# A minibinder for a DUF4440 protein from Hyphomicrobiales

The target is a DUF4440 domain-containing protein from Hyphomicrobiales, possibly one domain of a longer chain: MKGRALATLLMGSWALTGSPAIADTTAEKAIRDALTRWTADFNARDASRICDLFAPDLRYDFRGQPERDFNAMCSGLKQALADRSKTLSYAFDIKEIIVSGDMAIVRLVWTSKLSRSDSGQVIETKEPGLDVFRRQPDGMWRISRYMAYEAP

The starting design is a 65-residue minibinder: MIIELYQQYAKNTYKGKKYKIKIRKFKDGDNYFEIVYIYDGDRVRVKYLDPDEDLFDIVLDYIEE

The predicted pose of the binder on its target:
């Protein structure tokens, strides 16, 4: 009949660290919104904010090219949107988002479709890749590193 | 010396028919060139792609042959 021993000490201290899940949800939504907005702008051929997805310190690798930076990305995007001989559009499929503080890793697949109006052809490419997003001083999430390849 | 740099893959759709495409990019000294493989079922056509040629034209030439 001695049931009143000290059984109170080992309360789950885990409850105190539950905030990461809420922060992850907010960051995850911001990242999904950034990718969605960029894709809509690109597909509408709206160049006004097309470079805003990328951080000023961007470094990326694609197709065995020498390492490229923000200026290369931004210049290439503007050239692609100015080229009226072909229509390029993108869609993405996010596989996962892993948030850790001011950094997030996004594993995704981009699908590009390229057409030329006089050809009747549509060329589709699937590009699995990995983006590193970083929260910027202005609070926005931007891509600071990525790597991708064109898959079969 | 000729060095293979990368391979890329695409799918070309023309009038509802799909063709798998493989492109192999090479470097020979300071020069670059590509070899395009166009798959149509079990058949494959191989084309050389000069740096200033358009992939759309190369694939279309195969389709219209």
């Amino acid at each position: 009949m001695k049931g009143r021993a000290l059984a109170t000490l080992l309360m789950g201290s885990w409850a105190l660290t539950g905030s990461p899940a809420i922060a992850d949800t907010t960051a995850e939504k911001a990242i999904r919104d950034a990718l969605t907005r960029w894709t809509a702008d690109f597909n509408a051929r709206d160049a006004s904010r097309i470079c805003d997805l990328f951080a000023p310190d961007l470094r990326y690798d694609f197709r065995g090219q020498p390492e490229r930076d923000f200026n290369a990305m931004c210049s290439g995007l503007k050239q692609a949107l100015a080229d009226r001989s072909k229509t390029l559009s993108y869609a993405f499929d996010i596989k996962e988002i892993i948030v850790s503080g001011d950094m997030a890793i996004v594993r995704l697949v981009w699908t590009s479709k390229l057409s030329r109006s006089d050809s009747g052809q549509v060329i589709e490419t699937k590009e699995p890749g990995l983006d590193v997003f970083r929260r910027q001083p202005d609070g926005m999430w931007r891509i600071s590193r990525y790597m991708a390849y064109e898959a079969p | 010396m000729i060095i293979e740099l990368y391979q890329q893959y695409a799918k070309n759709t023309y009038k509802g028919k799909k063709y798998k495409i493989k492109i192999r990019k090479f470097k020979d000294g300071d020069n670059y060139f590509e070899i395009v493989y166009i798959y149509d079922g079990d058949r494959v056509r191989v084309k050389y792609l000069d740096p200033d040629e358009d992939l759309f034209d190369i694939v279309l030439d195969y389709i219209e042959e």

The site centres on a target strand running from Gln121 to Thr125. Lys86, Leu114 and Arg116 lie nearby, and loops contribute Arg63 and the stretch from Glu150 to Pro152. The binder's first strand pairs with the target's, with backbone hydrogen bonds from binder Lys11 to target Glu124 and from binder Thr13 to target Val122. Around the start of the binder's helix, Phe56 rests among target side chains, while Asp54 and Asp57 form salt bridges.

All structures and binding effects here come from a computer model, not from measurement. Each variant is built from the best design so far, the incumbent, and compared with it.

## The contact face and the strands behind it

The first variant changes tyrosine 9 to leucine, lysine 15 to tryptophan, phenylalanine 56 to histidine and leucine 60 to alanine. It comes out far behind in the prediction, with no reliable placement on the target. In the incumbent, Tyr9 lies against target Ala151 and Pro152, and Phe56 meets a broad patch including target Leu114 and Ile123. The other two positions only graze the site. Losing one ring and making another smaller and more polar could both be costly, but the effects cannot be separated.

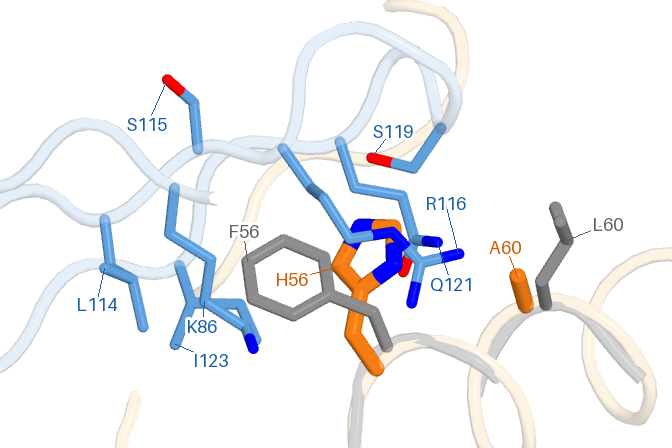
Phenylalanine 56 to histidine and leucine 60 to alanine, overlaid on the earlier pose near target Leu114, Gln121 and Ile123, with old side chains gray, new ones orange and target residues blue. Throughout, dashed lines are the polar contacts of just the one model drawn; only those that persist from model to model count as bonds in the text.

Glutamate 34 to phenylalanine, together with arginine 45 to alanine, gives a predicted gain and becomes the incumbent. These positions, on the binder's third and fourth strands, make no lasting contact with the target before or after. An effect on the binder's own fold is possible, but the contacts do not explain the result.

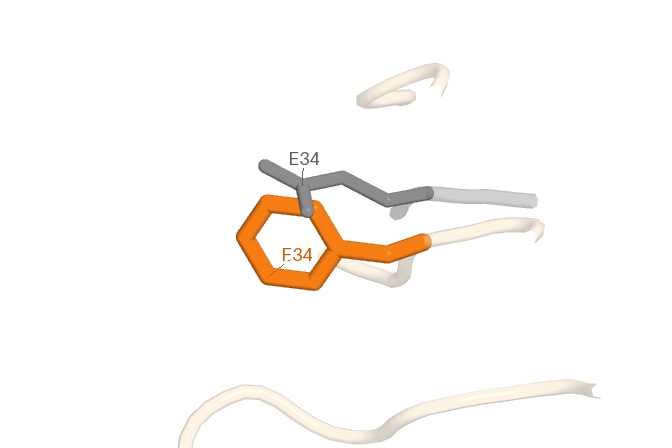
Glutamate 34 to phenylalanine, with no target residue close enough to draw.

The next variant combines asparagine 31 to aspartate, arginine 43 to lysine, lysine 47 to alanine and glutamate 64 to lysine. It is expected to hurt. None of these residues engages the target steadily in either form, and although binder Leu60 gains contact with target Gln121, that offers no reason for a loss.

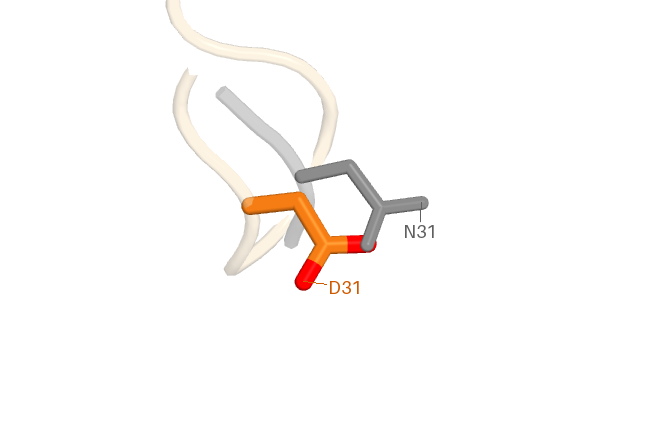
Asparagine 31 to aspartate, with no target residue in range.

## The first strand and the start of the helix

Leucine 5 to isoleucine, glutamine 8 to isoleucine, tyrosine 9 to valine and leucine 55 to tyrosine together bring a large predicted loss. The model cannot settle on a bound arrangement. Previously, Leu5 brushed target Arg63, Gln8 met Glu150, Tyr9 covered Ala151 and Pro152, and Leu55 leaned on Ile123. Side chains that branch close to the backbone generally suit strands, but they may lack the reach needed here, and tyrosine may crowd position 55.

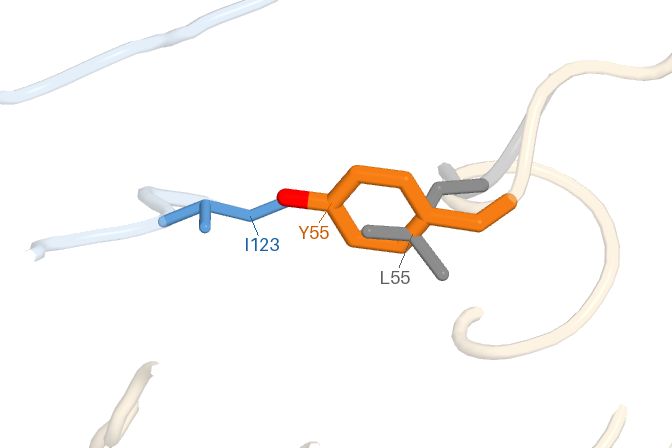
Leucine 55 to tyrosine, overlaid on the earlier pose beside target Ile123.

Glutamine 8 to methionine, on its own, comes out ahead in the prediction and is carried forward. Both side chains lie against target Glu150, but with methionine the neighbouring binder Tyr9 gains a backbone hydrogen bond to that residue. Methionine is flexible like glutamine and less polar. It may fit better along the glutamate's hydrocarbon portion, letting the two backbones meet.

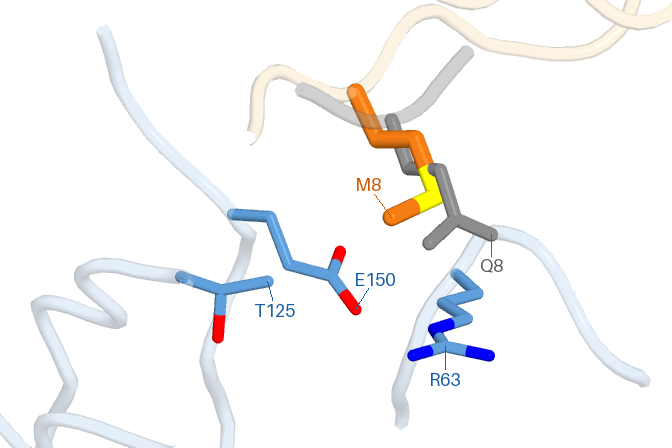
Glutamine 8 to methionine, with target Arg63, Thr125 and Glu150.

Aspartate 57 to asparagine, also alone, is expected to hurt greatly. Asp57, in the binder's helix, forms a salt bridge with target Arg116, and the variant has no dependable pose. Asparagine keeps nearly the same shape while removing the negative charge, so the charge pairing is probably what matters.

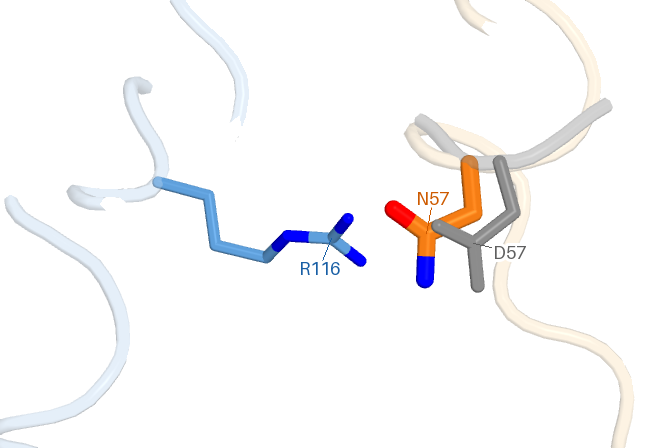
Aspartate 57 to asparagine, overlaid on the earlier pose next to target Arg116.

A large predicted loss follows from tyrosine 9 to arginine, lysine 11 to serine, phenylalanine 56 to aspartate and valine 59 to histidine. No convincing complex emerges. In the incumbent, Lys11 bonds to target Glu124 through its backbone, and Val59 only skims target Gln121. The likelier trouble is that Tyr9 and Phe56 both become charged where their rings covered nonpolar surface, though no single mutation can be blamed.

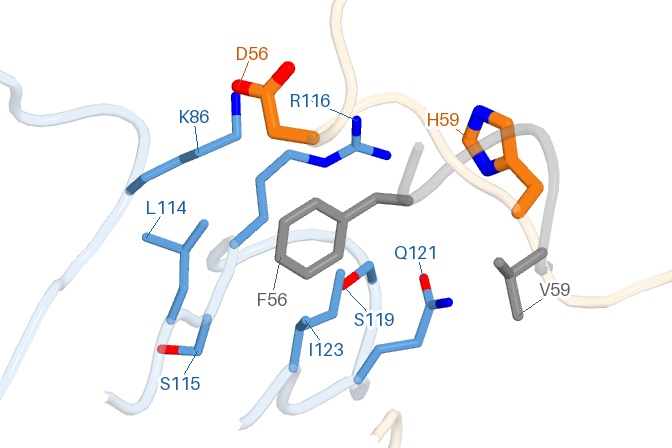
Phenylalanine 56 to aspartate and valine 59 to histidine, overlaid on the earlier pose near target Lys86, Arg116, Gln121 and Ile123.

With tyrosine 9 to tryptophan and phenylalanine 56 to methionine, the design falls behind in the prediction. Met56 touches the same target residues as phenylalanine did. Trp9 keeps target Pro152 but loses Ala151 and the backbone bond to Glu150. Elsewhere, binder Met8 reaches target Thr125, and binder Tyr14 shifts from target Gly120 to Ser119. The larger ring may sit awkwardly, or methionine may fill its patch less well.

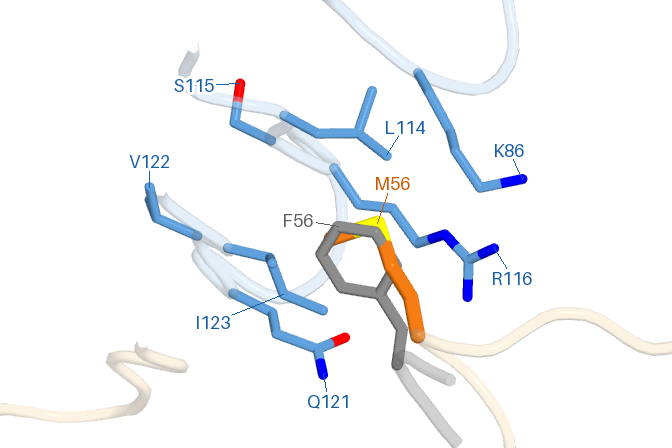
Phenylalanine 56 to methionine, among target Lys86, Leu114, Arg116, Gln121 and Ile123.

Pairing asparagine 12 to aspartate with aspartate 54 to glutamate leaves the design far behind in the prediction, and its position on the target becomes uncertain. Asn12 lay against target Gln121 and Ile123, while Asp54, in the loop before the helix, bridged target Lys86 and Arg116. Both mutations look conservative, yet one puts a charge beside an isoleucine and the other lengthens a salt-bridging side chain. Either could disturb the fit.

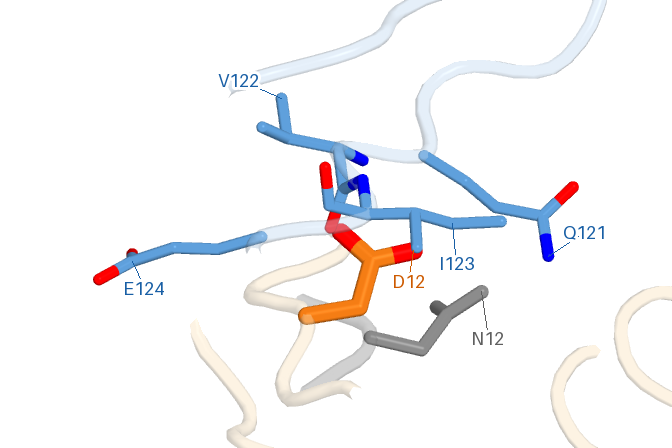
Asparagine 12 to aspartate, overlaid on the earlier pose along target Gln121 to Glu124.

Isoleucine 3 to threonine, methionine 8 to glutamine, alanine 45 to arginine and isoleucine 58 to valine add up to a large predicted loss. Gln8 still meets target Glu150, but the backbone bond from binder Tyr9 disappears, mirroring what methionine brought. The remaining positions have no regular contact with the target. They may contribute through the fold, so the reversal at position 8 need not account for the whole drop.

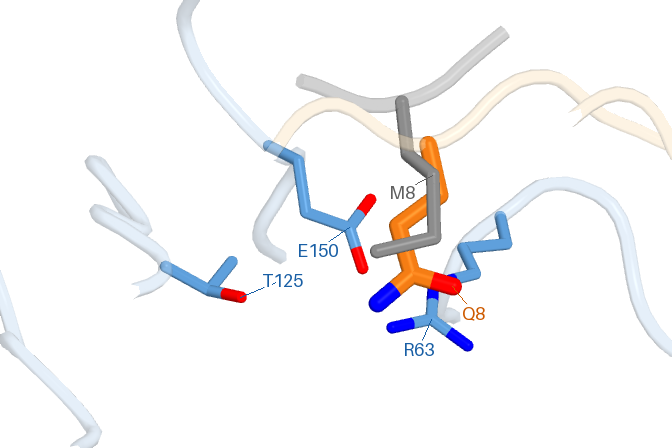
Methionine 8 to glutamine, with target Arg63, Thr125 and Glu150.

Methionine 8 to leucine plus phenylalanine 56 to leucine is expected to hurt badly. The model finds no trustworthy pose to replace the one in which Met8 meets target Glu150 and Phe56 spans the patch around target Leu114. Both positions remain hydrophobic, which suggests that shape matters for at least one of them.

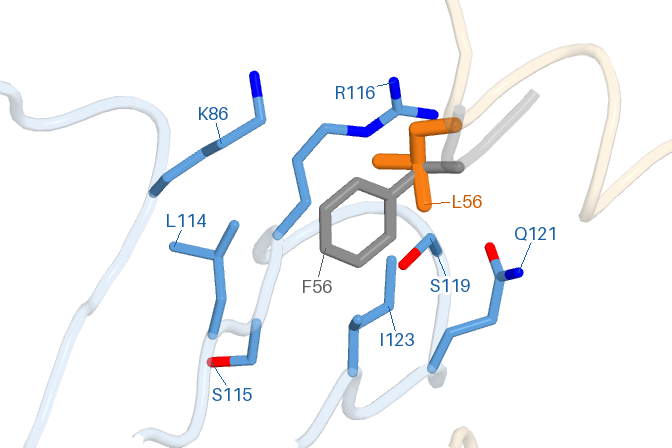
Phenylalanine 56 to leucine, overlaid on the earlier pose near target Leu114, Arg116 and Ile123.

## Around target Gln121

Glutamine 7 to valine, asparagine 12 to tyrosine, leucine 49 to methionine and glutamate 53 to glutamine produce a predicted gain, and all four pass into the new incumbent. Tyr12 keeps the contacts with target Gln121 and Ile123. It also hydrogen-bonds to Gln121, as Asn12 did in the starting design but no longer did in the outgoing incumbent. Position 7 stays at the fringe of target Glu150, and positions 49 and 53 have no steady partners.

Nearby, binder Phe56 trades target Ser115 for Val122 and loses its backbone bond to Gln121, while binder Tyr14 leaves target Gly120. Tyr12 is a plausible source of the gain, but it shares the result with three other mutations.

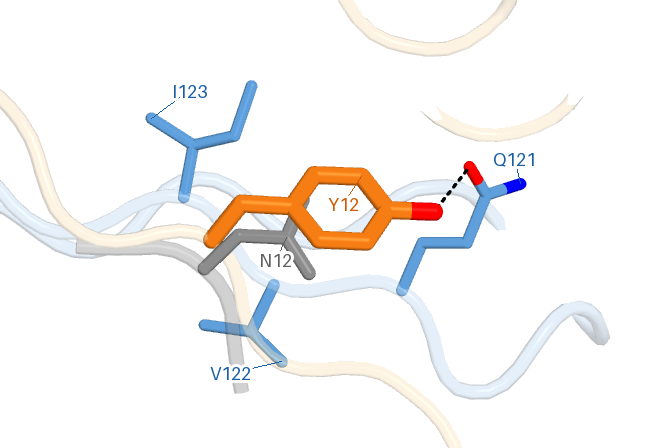
Asparagine 12 to tyrosine, beside target Gln121, Val122 and Ile123.

Changing only tyrosine 12 to methionine causes a large predicted loss. Met12 still touches target Gln121 and Ile123, but the hydrogen bond is gone, and binder Phe56 and Tyr14 return to their earlier contacts. Tyrosine's combination of a broad ring and hydrogen bonding appears to suit this partly polar, partly greasy surface better than a flexible nonpolar chain.

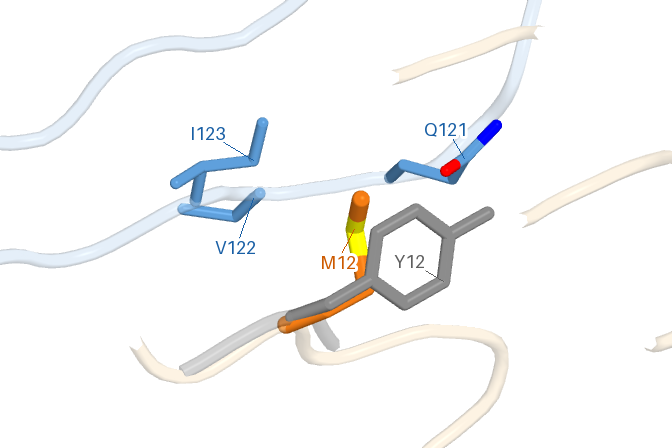
Tyrosine 12 to methionine, beside target Gln121, Val122 and Ile123.

## Target Pro152 and the Leu114 patch

Tyrosine 9 to valine, this time alone, comes out far behind in the prediction. Valine retains target Pro152 but loses Ala151 and the backbone bond to Glu150, and binder Tyr6 loses its own hydrogen bond to Glu150. A new salt bridge from binder Lys11 to target Glu124 and renewed contact between binder Phe56 and target Ser115 do not compensate. Aromatic rings often stack well on proline, and this one may hold the strand against the target loop.

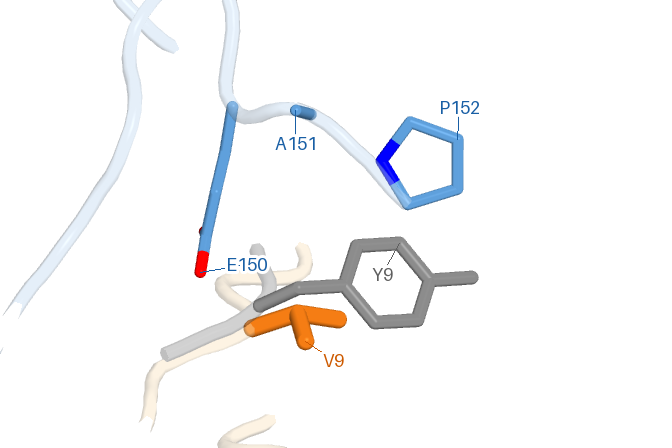
Tyrosine 9 to valine, with target Glu150, Ala151 and Pro152.

Tyrosine 9 to phenylalanine leaves predicted binding about the same, so tyrosine stays. Phe9 preserves the backbone bond to target Glu150 and the contacts with Ala151 and Pro152. The hydroxyl seems dispensable. A six-membered ring appears to be the useful feature, since neither valine nor the larger tryptophan kept the full arrangement.

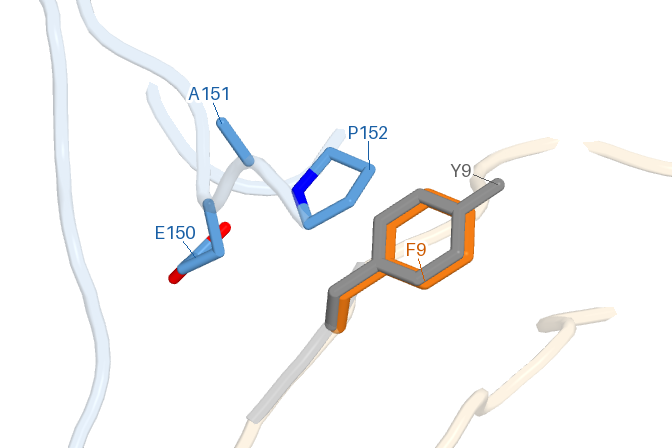
Tyrosine 9 to phenylalanine, with target Glu150, Ala151 and Pro152.

Alanine 10 to glycine with phenylalanine 56 to tyrosine brings a large predicted loss, and the model cannot place the binder with any assurance. Ala10 had only glancing contact with target Ile123 to Thr125, but glycine could loosen the pairing strand. Tyr56 would add a hydroxyl where phenylalanine is closely surrounded by target residues. Either explanation remains possible.

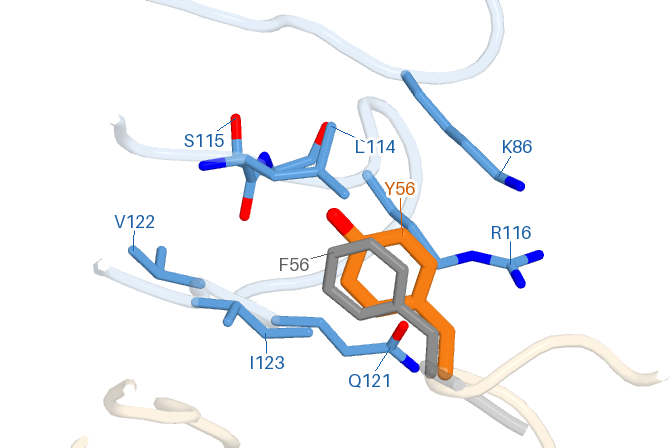
Alanine 10 aside, the view shows phenylalanine 56 to tyrosine, overlaid on the earlier pose near target Lys86, Leu114, Arg116 and Ile123.

## What this target wants

The best design overall carries Val7, Met8, Tyr12, Phe34, Ala45, Met49 and Gln53. It comes out far ahead of the start in the prediction, with a confidently modelled interface.

Its sequence is: MIIELYVMYAKYTYKGKKYKIKIRKFKDGDNYFFIVYIYDGDRVAVKYMDPDQDLFDIVLDYIEE

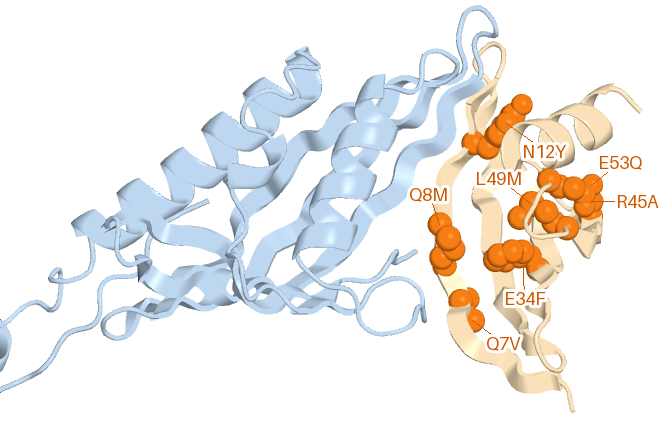
The whole final complex, with the target pale blue, the binder pale orange and side chains that differ from the start as orange spheres.

The predictions favor a binder strand held by backbone hydrogen bonds, from positions 9, 11 and 13 to target Glu150, Glu124 and Val122. Along it, they prefer methionine to glutamine at 8, where it joins binder Tyr6 against target Arg63 and Glu150. They favor tyrosine or phenylalanine at 9 over target Pro152, and tyrosine at 12 against target Gln121 and Ile123.

Around the helix, the favored arrangement has Asp57 paired with target Arg116, and Asp54 bridging target Lys86 and Arg116. Binder Leu55 and Leu60 rest on target Ile123 and Gln121, flanking Phe56 in its broad patch. Every variant replacing Phe56 or Asp54 is predicted to do worse, although each also carries other mutations.

The clearest things to avoid, on these predictions, are neutralizing Asp57, shrinking position 9 to valine and replacing Tyr12 with methionine. Positions away from the target also need care, because changing them can move predicted binding in either direction.